# Fitting a minibinder to the aromatic surface of PF1050

The surface this binder covers on PF1050, a UPF0127 protein from Pyrococcus furiosus, is made mostly of loops, with a short helical stretch. It is rich in aromatic side chains, mixed with aliphatic, polar and positively charged ones. The binder is a helical miniprotein of 71 residues.

Target sequence: MLNVTKGKEIRIEVRFADNFIKRFLGLMFRKPRYVLIFVLPLETRINASVHGLFMREAIDVIFLNSNKEVVDLTVLKPWRFYVPKRPAKYIVEGPRGIIEALSVEVGDRLEWNRMI

Starting binder sequence: EEEEEEENSPLFRRLAKLFKKFLIKAVAKFDEENEDEILEELKKDEKAFEEMVDQIAKHYASAFIEEMKQQ

In silico complex, binder last:
Amino acid sequence: MLNVTKGKEIRIEVRFADNFIKRFLGLMFRKPRYVLIFVLPLETRINASVHGLFMREAIDVIFLNSNKEVVDLTVLKPWRFYVPKRPAKYIVEGPRGIIEALSVEVGDRLEWNRMI
Amino acid sequence: EEEEEEENSPLFRRLAKLFKKFLIKAVAKFDEENEDEILEELKKDEKAFEEMVDQIAKHYASAFIEEMKQQ
Repeated sequence: MLNVTKGKEIRIEVRFADNFIKRFLGLMFRKPRYVLIFVLPLETRINASVHGLFMREAIDVIFLNSNKEVVDLTVLKPWRFYVPKRPAKYIVEGPRGIIEALSVEVGDRLEWNRMI
Repeated sequence: EEEEEEENSPLFRRLAKLFKKFLIKAVAKFDEENEDEILEELKKDEKAFEEMVDQIAKHYASAFIEEMKQQ
């Protein structure tokens, strides 16, 4: 996974939640060692909300617009709910530390190895 | 046939109610089978917890309807 703006990269497994069922399940009941990328049907704010129901640990969350530019980021704790400040097309959920490792800031552009 | 109106419609309200019912049951079963300190602490404020579950249920109702529109 690559922060193009900062020239920072991490080696981590990337999985995709590209339908409603996969997005509904998310990271529930899991301790992820991979990044789950939510691919939303359209760029949206309210329907890009995230939740920590049934999660075992906090995660890093990155919200991206259709150009894969970071519009918001947060740490999502178990049993919490968060609505992004700006509309997103992609939501990156991963283990704590990926935001720091990639030096992610609002306005940065990210990439992953799949063309989605 | 499920010919229904937009968000804040009867369809949205039915879906939100169904998702809320499901989530409440799932949380209760999880709590019964597990000892989770974070969940137990959150449930001390029953009103805030209920409002959060309601908000999440409404989120899924909206997301489901949006997914249907994109098909």

Every structure and binding effect described here is a computed prediction, not a measurement. Each trial makes one or two substitutions in the working design, meaning the best design so far, and is compared with it. Target residues are identified as such, and all others belong to the binder.

## Helix 3 and the region around helix 2

Trial 1 makes Ser62Glu in helix 3 and scores about level with the starting design. A small hydroxyl side chain becomes a longer, negatively charged one, but neither version can be placed reliably on the target, so there are no contacts to compare. Ser62 stays.

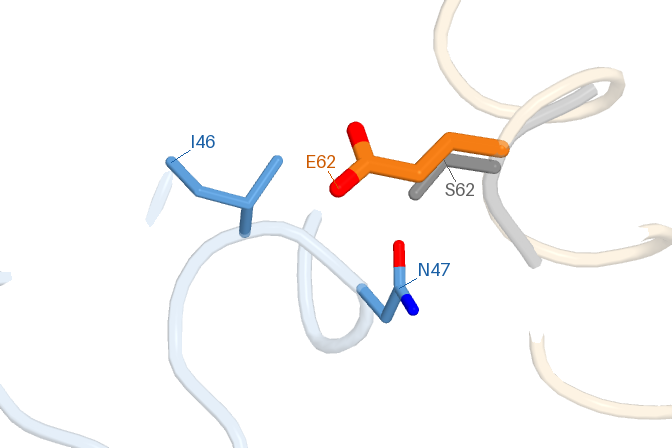
Ser62Glu near target Ile46 and Asn47, with the old side chain in gray, the new one in orange and target residues in blue. Only one of the repeated predictions is pictured each time, with dashes for its possible hydrogen bonds; the discussion ignores those that don't recur across predictions.

Trial 2, Gln70Leu at the end of helix 3, is expected to make little difference. Trading an amide for a hydrophobic group leaves the binding mode just as uncertain, and Gln70 is retained.

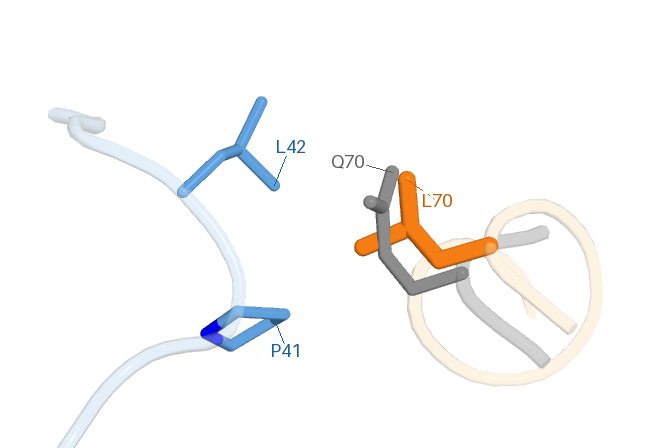
Gln70Leu with target Pro41 and Leu42.

In trial 3, Leu39Phe in helix 2 is predicted to leave binding about the same. The side chain becomes larger and aromatic, yet the binder still has no well-defined position on the target. The substitution is dropped.

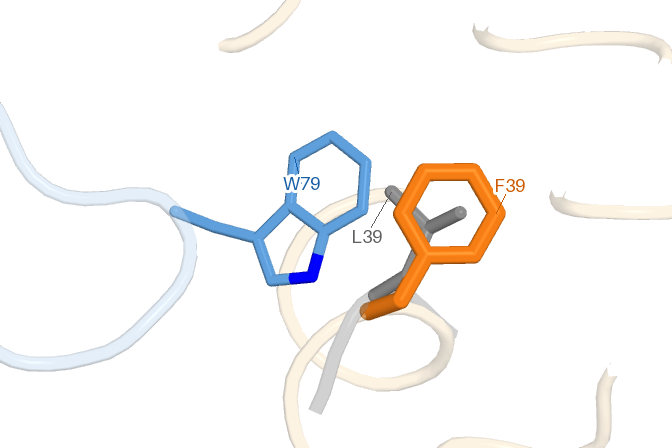
Leu39Phe beside target Trp79.

Trial 4 introduces Asp36Val in the loop before helix 2, and it scores below the working design. Aspartate generally suits exposed turns better than the branched, hydrophobic valine does, which may matter here, but there are no dependable contacts to explain the result. Asp36 remains.

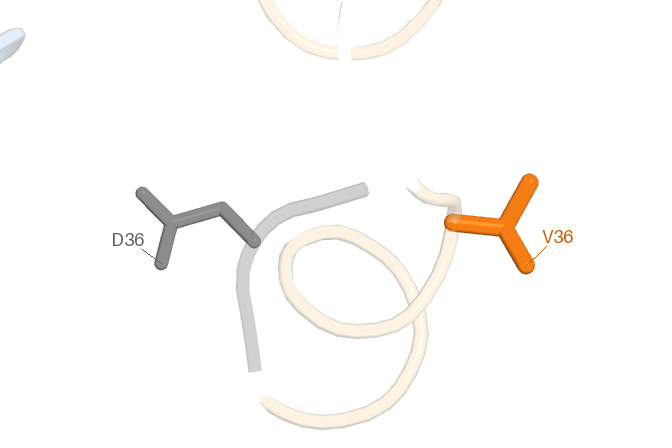
Asp36Val, with the old binder laid onto the new pose and no target residue close enough to draw.

## The faces of helices 1 and 3

Trial 5 pairs Ala26Phe in helix 1 with Glu66Ser in helix 3, and the pair is expected neither to help nor to hurt. Adding a ring at one site and removing a charge at the other leaves the docking unresolved. Neither is kept.

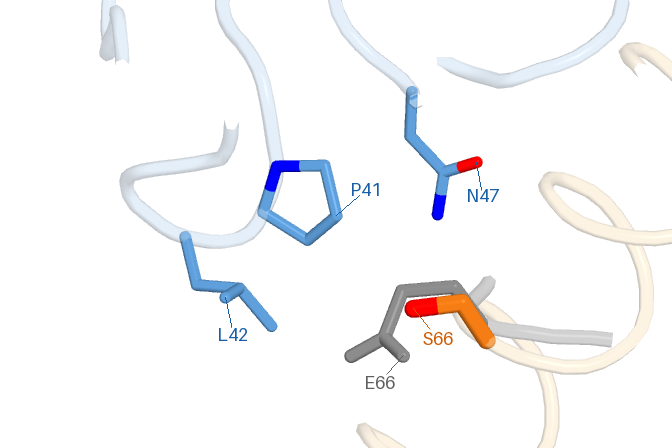
Glu66Ser with target Pro41, Leu42 and Asn47.

Glu67Asp, in helix 3, scores about the same as the working design in trial 6. It keeps the negative charge on a side chain one carbon shorter. With the binder's placement still unsettled, this says little about the position, and Glu67 stays.

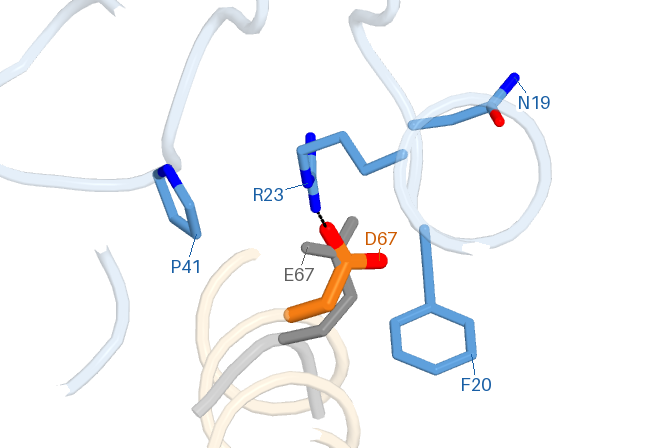
Glu67Asp near target Asn19, Phe20, Arg23 and Pro41.

Trial 7 combines Ala26Leu and Glu32Lys, both in helix 1, with essentially no change in predicted binding. This variant does have interpretable contacts: Leu26 rests against target Phe54, while Lys32 finds no consistent partner. Leucine against an aromatic ring is reasonable chemistry, but the pair brings no net gain and is set aside.

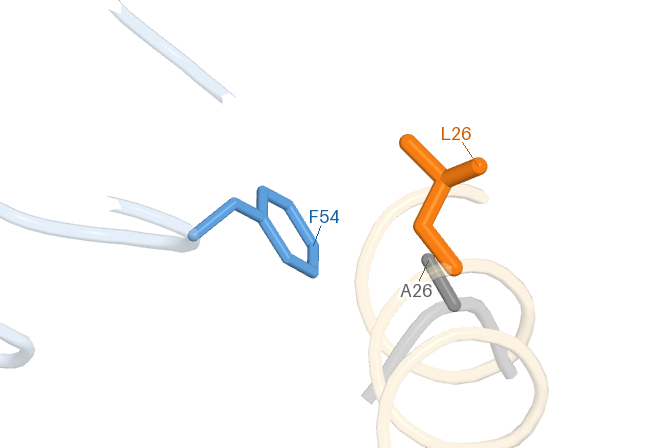
Ala26Leu beside target Phe54.

Trial 8 makes Tyr60Lys and Glu67Asp in helix 3, which together are predicted to diminish binding. The complex is poorly defined before and after, so contacts offer no explanation. Because Glu67Asp alone is neutral, suspicion falls on the lysine, at least in this combination. The starting sequence remains the working design.

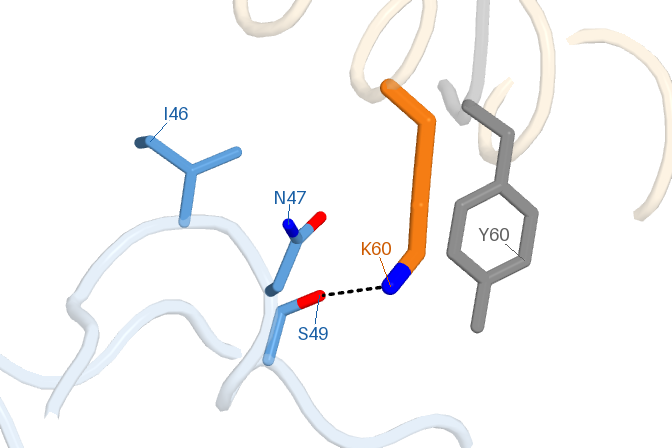
Tyr60Lys with target Ile46, Asn47 and Ser49, the old binder laid onto the new pose.

Trial 9, Tyr60Leu, is predicted to boost binding. Where the tyrosine version has no reliable placement, Leu60 sits against target Phe20 and Phe24, on the helical part of the site. A plausible reading is that these rings favor a compact, wholly nonpolar partner: tyrosine may be too bulky or too polar at its tip, and lysine would bring a charge. Leu60 enters the working design.

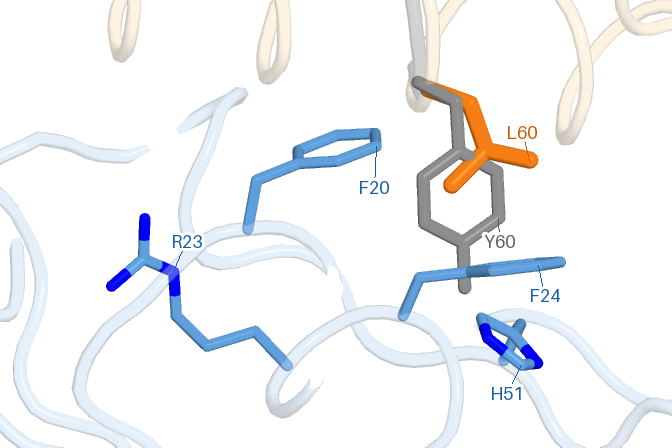
Tyr60Leu among target Phe20, Arg23, Phe24 and His51.

## Along the contact face of helix 3

In trial 10, Ala63Ser scores level with the new working design. Both side chains touch target Phe20, so the added hydroxyl seems to be tolerated. Elsewhere, Glu3 picks up a contact with target Ile46 and Met52 with target Arg80, without evident benefit. The variant is not adopted.

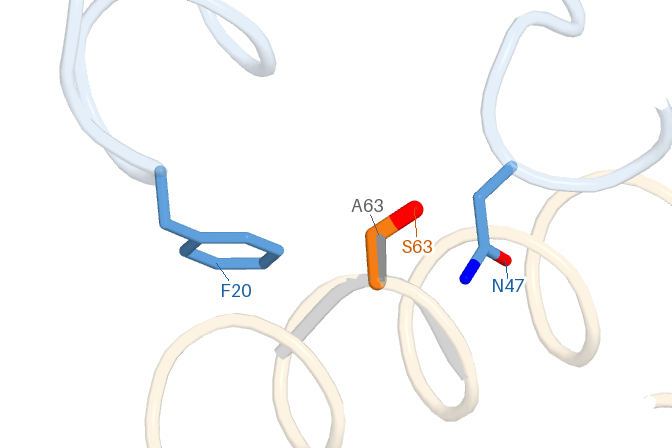
Ala63Ser with target Phe20 and Asn47.

Trial 11 combines Ile56Val with Ala63Ser, and the pair is expected to help. Val56 lies against target His51, Leu53 and Phe81, just as isoleucine does, and position 63 stays on target Phe20. Met52 gains contact with target Leu53, while Asp36 loses its hydrogen bond to target Trp79.

Since Ala63Ser alone is neutral, the gain points to Ile56Val, though it could depend on having the serine too. Valine is also branched and hydrophobic but has one carbon fewer, which may let the helix settle more comfortably against the target's loops. Both substitutions are carried forward.

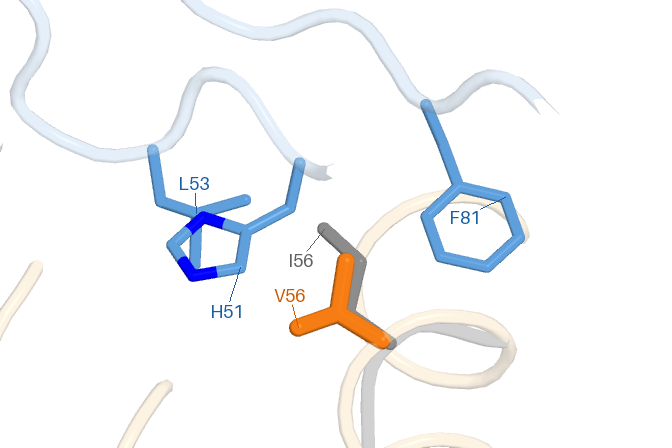
Ile56Val against target His51, Leu53 and Phe81.

With Glu67Val, trial 12 is predicted to diminish binding. Glu67 both touches target Phe20 and forms a salt bridge with target Arg23, and valine preserves only the contact with the ring. Losing the charge pair is the likely cost. The Asp36 hydrogen bond to target Trp79 returns and Met52 reaches target Arg80, but these evidently do not compensate, so Glu67 stays.

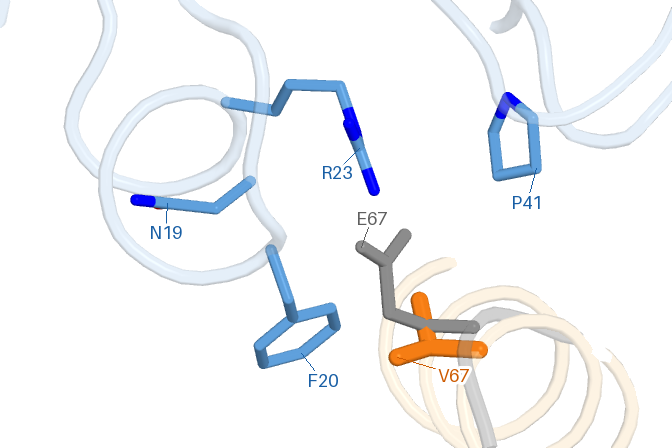
Glu67Val near target Asn19, Phe20, Arg23 and Pro41.

Trial 13 makes Met52Ile, earlier in helix 3, and scores slightly above the working design. Methionine touches target Leu53 and Trp79, whereas isoleucine touches only the tryptophan. Meanwhile, Asp36 regains its hydrogen bond to target Trp79. The shorter, less flexible side chain may suit the packing around that ring, although the contacts do not clearly account for so small a gain. Ile52 is kept.

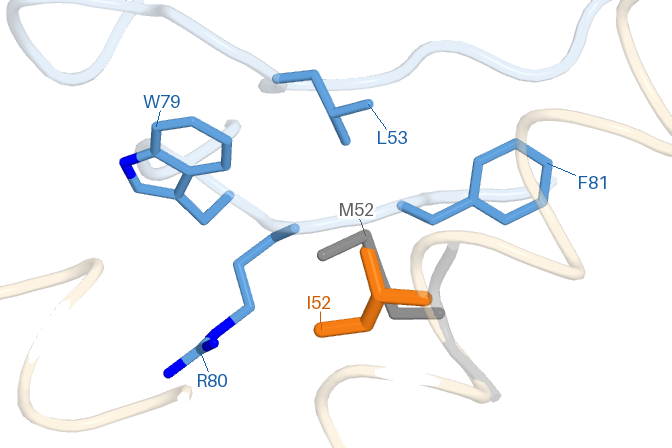
Met52Ile with target Leu53, Trp79, Arg80 and Phe81.

## The aromatic side chains of helix 1

Phe30Tyr, the substitution in trial 14, is predicted to boost binding. Either ring nestles among target Phe29, Phe54 and Trp79, so the contacts at this step do not explain the difference. Tyrosine preserves the aromatic packing and adds a hydroxyl, which may suit the polar edge of this cluster, near target Arg56. Tyr30 joins the working design.

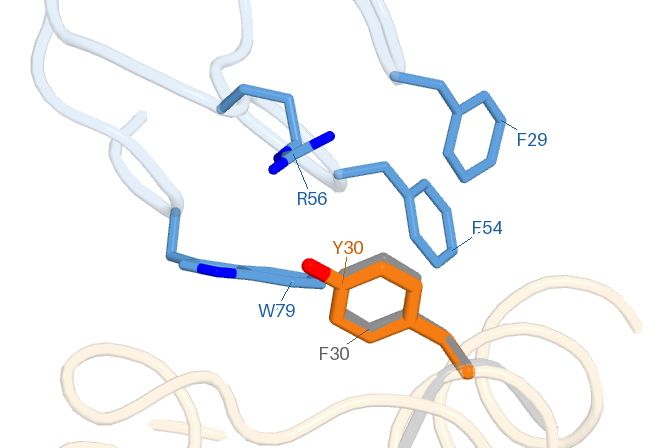
Phe30Tyr among target Phe29, Phe54, Arg56 and Trp79.

Trial 15 makes Phe19Leu, which is expected to hurt. The binder's Phe19 leans on target Phe20, but leucine makes no lasting contact with the target. Glu3 also loses touch with target Ile46, and Phe22 with target Phe24. The larger ring therefore seems both to reach the target and to help seat this end of the binder. Phe19 is retained.

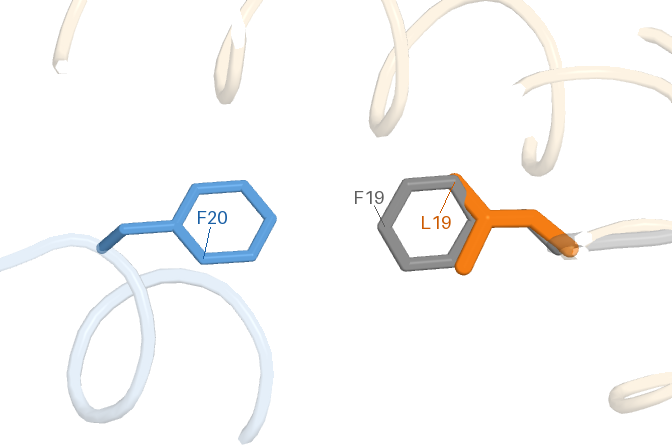
Phe19Leu beside target Phe20.

## Helix 3 and the target's polar residues

Trial 16 makes Glu67Asp in the present working design, and predicted binding is about unchanged. Aspartate keeps the salt bridge to target Arg23 and replaces the packing against target Phe20 with a hydrogen bond to that residue's backbone. Glu3 also meets target Thr44, and Asp36 rests against target Trp79. Set beside the valine result, this suggests that charge matters more than length at position 67. The working design keeps glutamate.

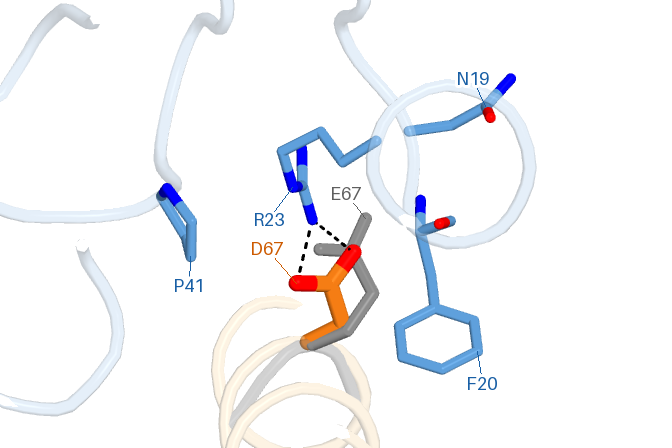
Glu67Asp with target Asn19, Phe20, Arg23 and Pro41.

In trial 17, His59Tyr is expected to help slightly. Histidine lies against target Asn47, Ser49 and Phe81 and forms a hydrogen bond to the backbone of target Ser49. Tyrosine keeps those neighbors but gives up the bond. Its larger ring may cover the patch a little better, enough to outweigh that loss. Tyr59 is carried forward.

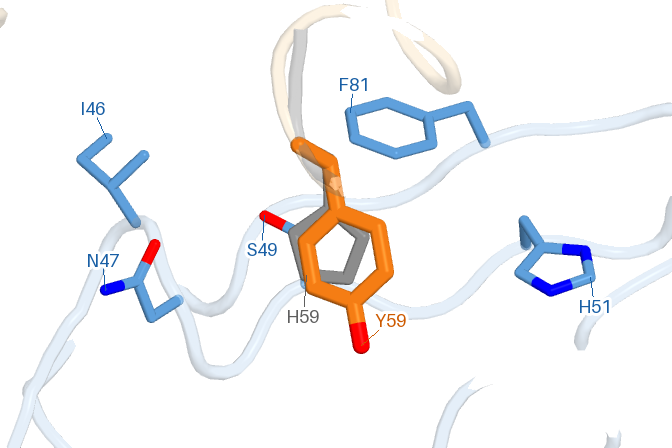
His59Tyr near target Ile46, Asn47, Ser49, His51 and Phe81.

Trial 18 combines Tyr59Gln and Phe64Leu, and the variant scores below the working design. Gln59 still touches target Phe81 and forms a hydrogen bond to the backbone of target Asn47, but the ring's packing against target Asn47 and Ser49 is gone. Leu64 contacts target Phe20, as Phe64 does. Elsewhere, Ala26 meets target Phe54, and hydrogen bonds appear from Asn34 to target Arg56 and from the Ser62 backbone to target Asn47.

The added hydrogen bonds may be worth less than the lost aromatic surface. Neither substitution is tested alone, so the cost cannot be assigned to either, and both are discarded.

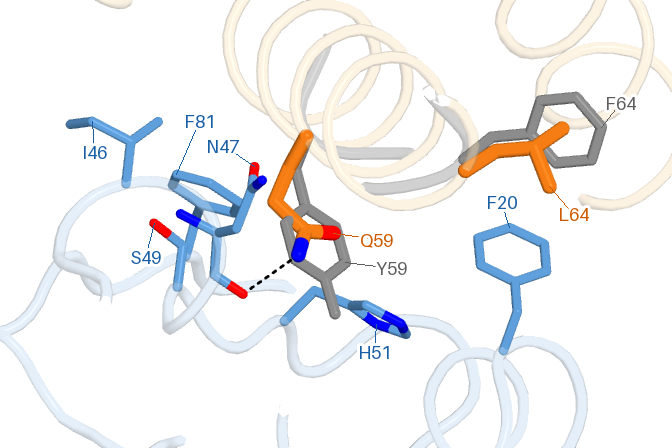
Tyr59Gln and Phe64Leu with target Phe20, Ile46, Asn47, Ser49, His51 and Phe81.

## The whole interface

The best design overall is the one from trial 17, which carries Phe30Tyr, Met52Ile, Ile56Val, His59Tyr, Tyr60Leu and Ala63Ser. It scores far above the starting design, although its interface is modelled with only moderate confidence.

Final binder sequence: EEEEEEENSPLFRRLAKLFKKFLIKAVAKYDEENEDEILEELKKDEKAFEEIVDQVAKYLASSFIEEMKQQ

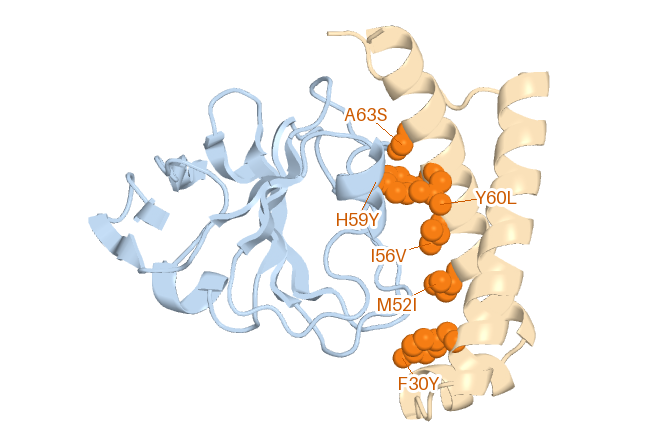
The final complex, with the target in pale blue, the binder in pale orange and side chains that differ from the start as orange spheres.

The predictions favor a binder that covers this target's aromatic patches with hydrophobic side chains of well-matched size. Target Phe20 and Phe24 are covered by the binder's Phe19, Phe22, Leu23, Leu60, Ser63 and Phe64. Here leucine is preferred to tyrosine at 60 and phenylalanine to leucine at 19, while position 63 appears to tolerate either alanine or serine.

At the cluster of target Phe29, Phe54 and Trp79, the favored residue is Tyr30, which in the final model also forms a hydrogen bond to target Arg56. Val27, Ile38 and Leu39 gather around target Trp79, and Asp36 forms a hydrogen bond to it. Isoleucine has a slight edge over methionine at 52, though it is not among the final model's contacts. Around target Phe81, the predictions favor valine at 56, tested alongside Ser63, and lean slightly toward tyrosine at 59.

Toward the end of helix 3, position 67 is best kept acidic, as either glutamate or aspartate, to pair with target Arg23. Ser62 forms a hydrogen bond to target Asn47, and Glu66 and Gln70 lie against target Pro41. These positions are varied only while the docking is unresolved, so their preferences remain open.

The changes to avoid, according to the predictions, are valine at 36 or 67, leucine at 19, probably lysine at 60, and replacing the rings at 59 and 64 together. Extra hydrogen bonds do not reliably improve predicted binding here, and the favored design combines fitted hydrophobic packing with an intact salt bridge to target Arg23.